User: The target is a glycosyltransferase subfamily 4-like N-terminal domain-containing protein, possibly a single domain of it: MKILVVYRTEKDFVGKFVKNIAESLKKQGHEVDLVSRNEDLNFETLSSSMEGLKGFILKINEKENYDIIYTQDWSIAMPLLIPSKVLFEKHYCLFHDIEPSSKSKIFQKIVGNMLGNKLLVKTKELKEKFPKAIPSKNGLEVLDLKK

The starting minibinder is: DILDDILDFLKDAKEAAKTDGLKELVRRLKSVIIETVYLSEDLDDEEIAEFKRRFYEEIIDDDDDDDDDEDEEPFRRASATRKFLKKNFGLKSQ

Computed backbone of the complex, before any changes:
Amino acid sequence: MKILVVYRTEKDFVGKFVKNIAESLKKQGHEVDLVSRNEDLNFETLSSSMEGLKGFILKINEKENYDIIYTQDWSIAMPLLIPSKVLFEKHYCLFHDIEPSSKSKIFQKIVGNMLGNKLLVKTKELKEKFPKAIPSKNGLEVLDLKK
Amino acid sequence: DILDDILDFLKDAKEAAKTDGLKELVRRLKSVIIETVYLSEDLDDEEIAEFKRRFYEEIIDDDDDDDDDEDEEPFRRASATRKFLKKNFGLKSQ
């Protein structure tokens, strides 16, 4: 399969984890494009991401025709929930951990509830908060959802 | 302000939804956001009430200006808001 992986930043533990996801998918024979919101795209705030990320992803998908568009955490997924026919079919998201602040917890809940069974969750605590989501400790179970 | 961010997100979604299929996704988004706010452990009762008032004024009243259904009666601040919430979410005033 051809997979676009989009995450926030390469500069933290989550970024290292996402790089391992991308390498594991490549080792299984998938074609993977890995793109950081902050380093590769320069959308360093939610506001700039809301203005530009969906447009960029739709544009690159027109060229590449991804099977899966795999976002990491709510802040990457949220711009893509602005309605689009293409993204409704291809968009999946992995939540890595419970968000720490009241604001981010509310947005995480909104995004996770909207995604439903297109959401994957890394921890048991996340699964308890998002019962419709798919457990995915290593982030690779997204492959099982695209059939 | 979190309420501003939520309402702005809803407004952006409404503007983007040009087809009946996409408008159905916006309706799902509205339902998810209302349920999430109403059941939130991270907002107090005053914040939830403020959201409900602003949601009616900024989202529902704007829907009445769409050309897809002109027969809908606009919601009113007190009675219509309670009726809307009871119909769609059940009344929770605890």
């Amino acid at each position: 399969m051809k997979i676009l992986v989009v995450y926030r930043t390469e500069k933290d533990f989550v970024g290292k984890f996402v790089k391992n996801i991308a390498e594991s998918l490549k080792k299984q024979g998938h074609e993977v494009d890995l793109v950081s919101r902050n380093e590769d795209l320069n959308f360093e705030t939610l506001s700039s991401s809301m203005e530009g990320l969906k447009g960029f992803i739709l544009k690159i998908n027109e060229k590449e025709n991804y099977d899966i568009i795999y976002t990491q955490d709510w802040s990457i997924a949220m711009p893509l929930l602005i309605p689009s026919k293409v993204l409704f079919e291809k968009h999946y998201c992995l939540f890595h951990d419970i968000e720490p602040s009241s604001k981010s917890k509310i947005f995480q809940k909104i995004v996770g509830n909207m995604l439903g069974n297109k959401l994957l969750v890394k921890t048991k605590e996340l699964k308890e908060k998002f019962p419709k989501a798919i457990p995915s400790k290593n982030g690779l179970e997204v492959l099982d959802l695209k059939k | 302000d979190i309420l501003d961010d939520i309402l702005d997100f809803l407004k952006d979604a409404k503007e983007a939804a040009k087809t009946d299929g996409l408008k159905e996704l916006v309706r799902r988004l509205k339902s998810v956001i209302i349920e999430t706010v109403y059941l939130s452990e991270d907002l107090d009762d005053e914040e939830i009430a403020e959201f409900k008032r602003r949601f009616y004024e900024e989202i529902i009243d704007d829907d009445d200006d769409d050309d897809d259904d002109e027969d809908e009666e606009p919601f009113r601040r007190a009675s219509a808001t309670r009726k809307f919430l009871k119909k769609n979410f059940g009344l929770k005033s605890q």

Where do they meet?

Advisor: Every structure and outcome here is computed, not measured. The binder's first two helices and adjoining loops cover a largely nonpolar target surface: Met50, Met78, the loop from Leu81 to Ser84, Phe88, and a helical stretch from Ser102 to Met114. The best design so far serves as the reference, beginning with this one.

User: Evaluate D5G with E70D: better, worse or equivalent?

Advisor: A far worse binder, by prediction. Binder Asp5 forms a salt bridge with target Lys103 and rests against Phe107. Glycine loses the bridge, only grazes the ring and may loosen the helix. Binder position 70 makes no lasting contact either way, so D5G is the likelier cause.

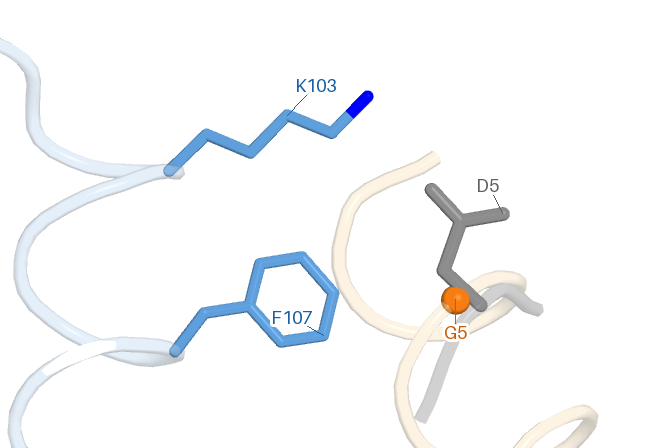
D5G beside target Lys103 and Phe107, with the old side chain gray, the new one orange and target residues blue. In every panel, a dashed line is a polar contact in that particular model; some don't hold up in repeat predictions, and the text doesn't count them.

User: Is I6P with F9E an improvement or a regression?

Advisor: A large predicted regression, with no reliable placement of the binder. In the reference, its Ile6 lies against target Phe107 and Ile110, and its Phe9 against Met50, Met78, Leu81 and Ile82. Proline probably disrupts the helix, while glutamate brings charge to a greasy patch.

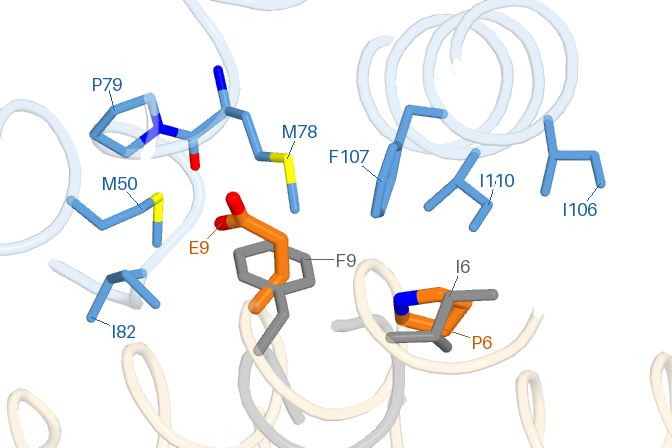
I6P and F9E overlaid on the earlier pose, near target Met50, Met78, Phe107 and Ile110.

User: If we introduce I2Y and D12E, should we expect improvement?

Advisor: No, expect a steep decline. Binder Ile2 touches target Lys103, Ile106 and Phe107, whereas tyrosine keeps only Lys103. Binder position 12 stays marginal. The pose shifts and contacts elsewhere drop away, suggesting the ring fits poorly.

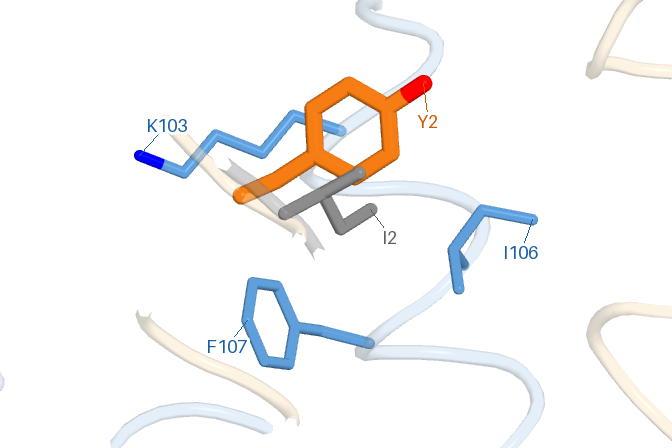
I2Y beside target Lys103, Ile106 and Phe107.

User: Are I6L and F9Y likely to reinforce the interaction?

Advisor: No, they likely undermine it. Binder Leu6 keeps target Phe107 but loses Ile110. Binder Tyr9 retains Met50 and Met78 and hydrogen-bonds to the Met78 backbone, but gives up Leu81 and Ile82. The new bond apparently cannot repay the lost nonpolar contact.

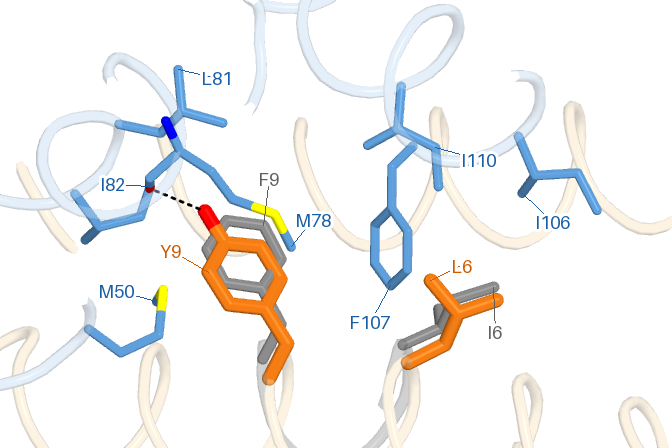
I6L and F9Y near target Met78, Leu81, Ile82, Phe107 and Ile110.

User: How do L22M and R28L rate together?

Advisor: Far worse in the prediction, which settles on no dependable pose. Binder Leu22 normally sits on target Pro83 and Ser84, while Arg28 leans on target Met114 and hydrogen-bonds to its backbone. A leucine side chain cannot make that bond, which may contribute.

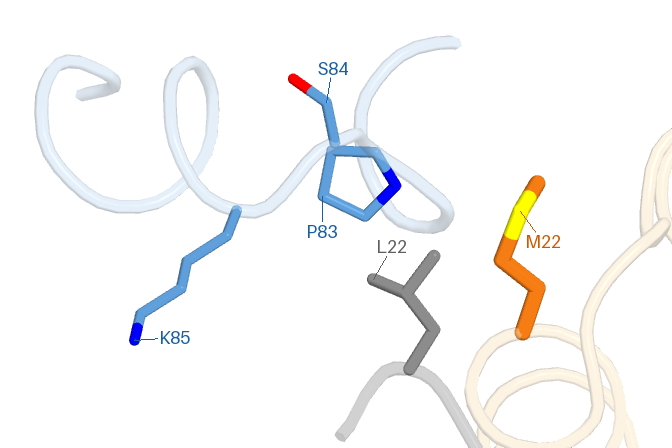
L22M near target Pro83, Ser84 and Lys85.

User: Do F9R and L25R mark an advance or a setback?

Advisor: A major predicted setback, and the binder's position becomes uncertain. Its Phe9 covers the patch around target Met78, and its Leu25 meets target Pro83 and Phe88. Arginines would bring charge into both nonpolar spots, a plausible reason.

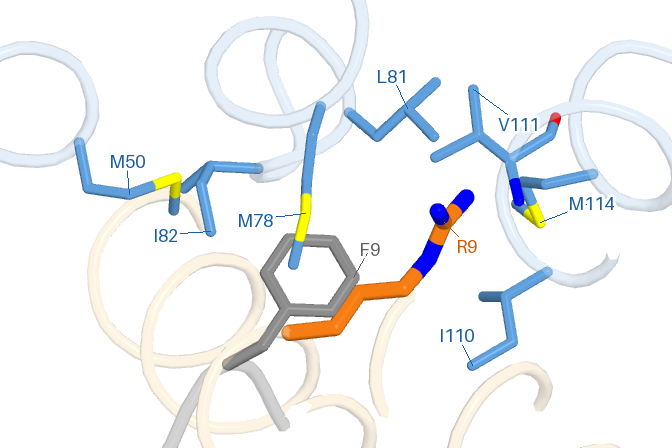
F9R overlaid on the earlier pose, near target Met50, Met78, Leu81 and Ile82.

User: Should we expect a gain from A13Y and A16E?

Advisor: No, expect a large loss, with no convincing bound arrangement. Binder Ala13 touches target Pro83, and Ala16 skims Lys54, Ile82 and Pro83. Larger side chains may not fit so near that loop, though neither swap is tested alone.

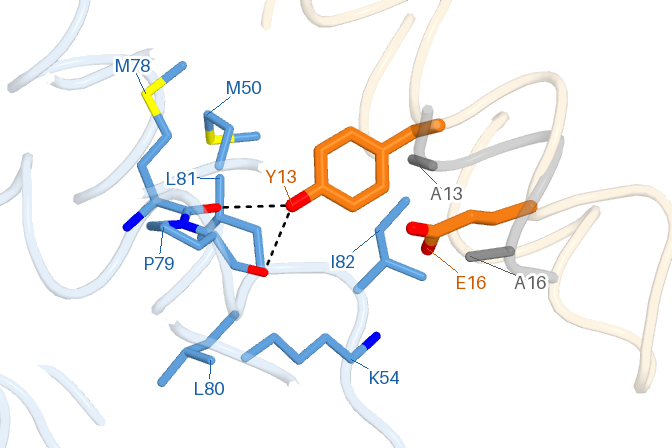
A13Y and A16E near target Lys54, Leu81 and Ile82.

User: Are L22Q and L39T likely to strengthen the interaction?

Advisor: Yes, it is likely strengthened, and this becomes the reference. Binder Gln22 keeps target Pro83 but drops Ser84, binder position 39 has no persistent contact before or after, and binder Ala13 loses Pro83. The contacts do not explain the gain.

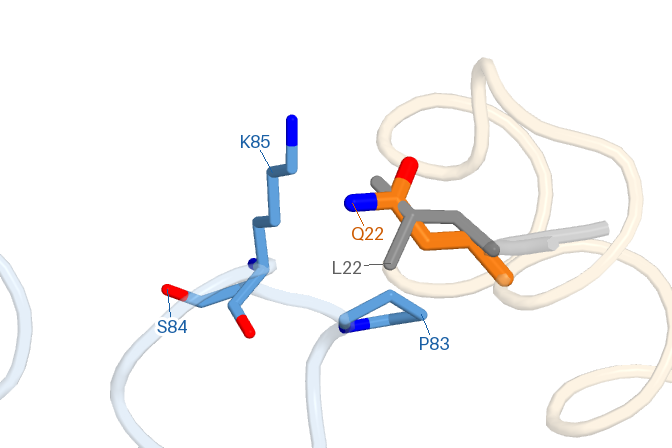
L22Q beside target Pro83, Ser84 and Lys85.

User: Evaluate I6W with D12W against that reference.

Advisor: A far worse binder, as modelled. Binder Trp6 adds target Met78, Leu81 and Val111 to isoleucine's Phe107 and Ile110, and the previously marginal position 12 now hydrogen-bonds to target Glu51. But binder Leu25 loses target Phe88, Arg28 its bond to Met114, and Asp42 its contact with Ile106. The added bulk may unseat the second helix.

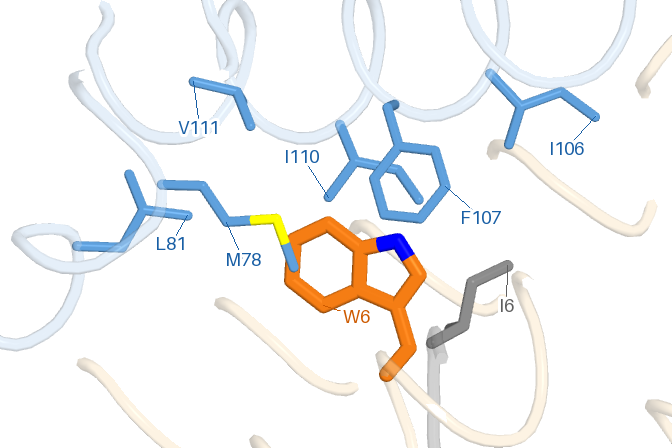
I6W among target Met78, Leu81, Phe107, Ile110 and Val111.

User: Is T36W with L43Y an improvement or a regression?

Advisor: A large predicted regression, leaving no trustworthy pose. Binder Thr36 lies against target Lys109 and Ile110, and binder Leu43 against Ile106. Tryptophan may be too big for threonine's place, but the tyrosine could also contribute.

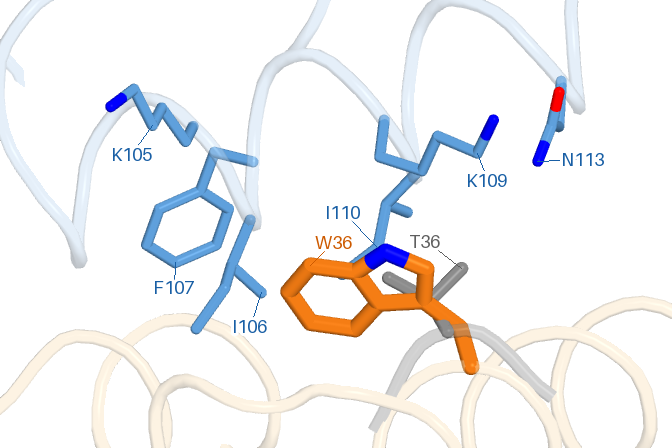
T36W overlaid on the earlier pose, near target Lys109, Ile110 and Asn113.

User: With A17G and D20Y, should the binder improve?

Advisor: Yes, improvement is expected, and both swaps join the reference. Binder Asp20 has no stable partner, but tyrosine spreads over target Lys54, Leu58, Pro83 and Ser84. Binder position 17 remains peripheral. Binder Ala16 and Leu29 gain target Ile82 and Leu25 gains Met114, although Ile6 loses Ile110. The ring probably helps by covering additional surface.

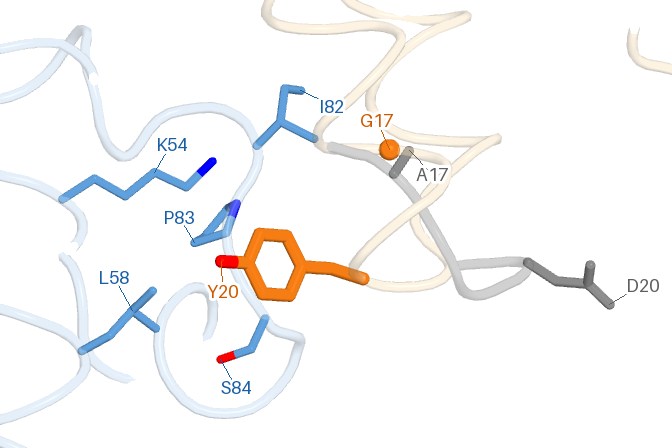
D20Y and A17G, with the old binder laid onto the new pose, near target Lys54, Leu58, Pro83 and Ser84.

User: Are I2L and R28N likely to reinforce the interaction?

Advisor: No, they likely weaken it. Binder Leu2 meets target Lys103 and Ile106 just as isoleucine does. Binder Asn28 still touches target Met114 but lacks arginine's backbone hydrogen bond. That again suggests arginine's reach matters.

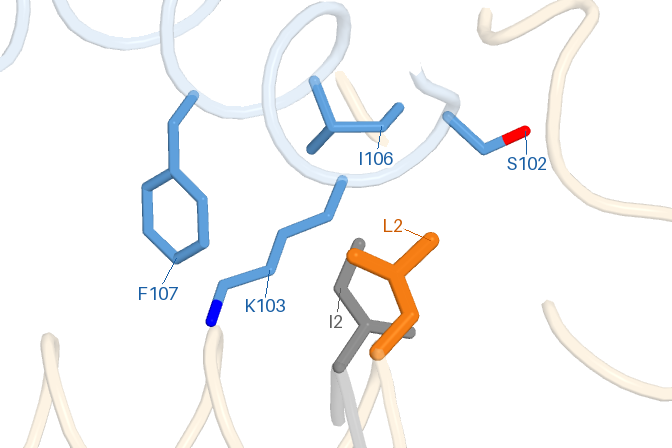
I2L beside target Ser102, Lys103, Ile106 and Phe107.

User: Judge V32I with L43F: better, worse or equivalent?

Advisor: A better binder, by prediction, and the new reference. Binder Ile32 keeps valine's partners, target Ile110, Asn113 and Met114, and binder Phe43 keeps Ile106. Binder Ile6 regains Ile110, while Asp42 stops packing against Ser102. Somewhat larger nonpolar groups may fill the same spaces more snugly, though neither earns the credit alone.

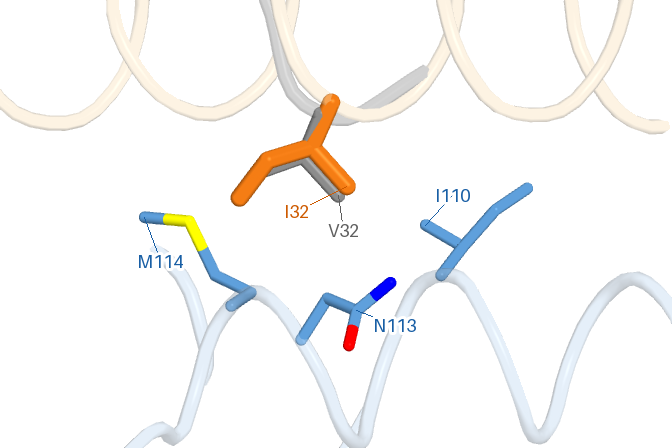
V32I beside target Ile110, Asn113 and Met114.

User: Do I6V and L25Q move the design forward or back?

Advisor: Far back, the predictions say. Binder Val6 still touches target Phe107 and Ile110, and Gln25 still touches Phe88 and Met114, but binder Leu29 loses Ile82 and Asp42 loses Ile106. A smaller side chain and a polar amide probably fit these oily surfaces less well, despite having the same neighbors.

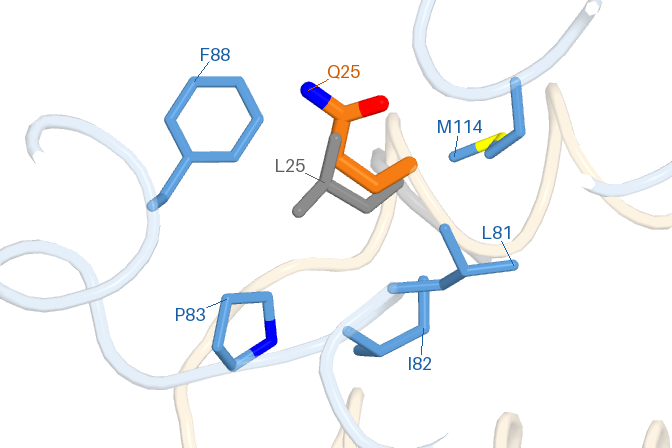
L25Q near target Ile82, Pro83, Phe88 and Met114.

User: If we introduce Y20D and S40D, should we expect improvement?

Advisor: No, expect a sharp decline. Binder Asp20 trades tyrosine's packing on target Lys54, Pro83 and Ser84 for a salt bridge to Lys54. At binder position 40, where serine only brushes target Ile106, aspartate packs against it and pairs with Lys109. These salt bridges seemingly cannot replace the ring, consistent with the earlier gain when tyrosine arrives.

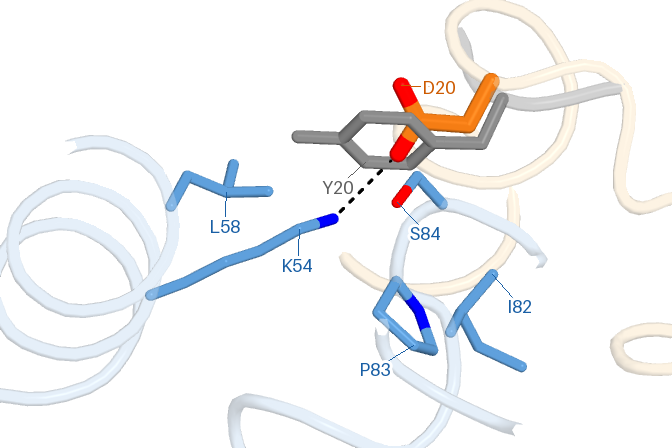
Y20D near target Lys54, Leu58, Pro83 and Ser84.

User: Which design comes out best overall?

Advisor: The one carrying A17G, D20Y, L22Q, V32I, L39T and L43F. It is predicted to bind far better than the start, with a confidently modelled interface: DILDDILDFLKDAKEAGKTYGQKELVRRLKSIIIETVYTSEDFDDEEIAEFKRRFYEEIIDDDDDDDDDEDEEPFRRASATRKFLKKNFGLKSQ

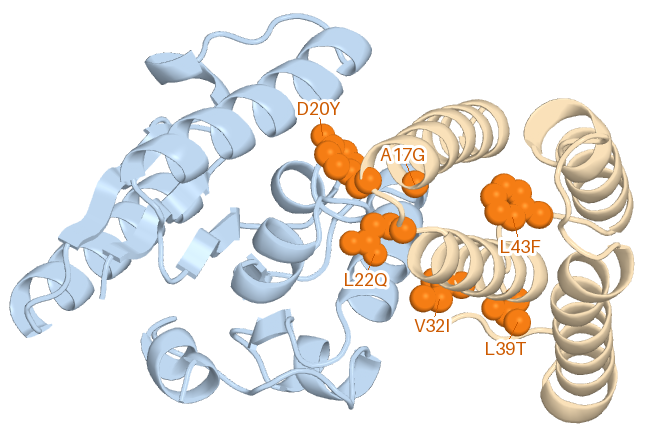
The whole final complex, with the target pale blue, the binder pale orange and side chains that differ from the start as orange spheres.

User: What does this target want from a binder?

Advisor: The predictions favor a closely fitted nonpolar face, though the swaps come in pairs, so individual preferences are inferences. On the binder's first helix, that means Ile2 and Ile6 against the target helix bearing Ile106, Phe107 and Ile110, Phe9 on the Met78 patch, and an aromatic Tyr20 over Lys54 and Pro83. Further along, binder Leu25, Val26, Leu29, Ile32 and Ile33 cover target Ile82, Phe88, Ile110 and Met114, with compact Thr36 by Lys109 and Phe43 on Ile106.

The favored polar contacts are binder Asp5 pairing with target Lys103, Arg28 reaching the backbone of Asn113 and Met114, Gln22 bonding to the Pro83 backbone, and Asp42 to Ser102.

The predictions disfavor charged or polar groups at binder positions 9 and 25, proline or glycine at 6 and 5 respectively, bulky residues at 2, 6, 13, 16 and 36, and giving up nonpolar packing for a salt bridge.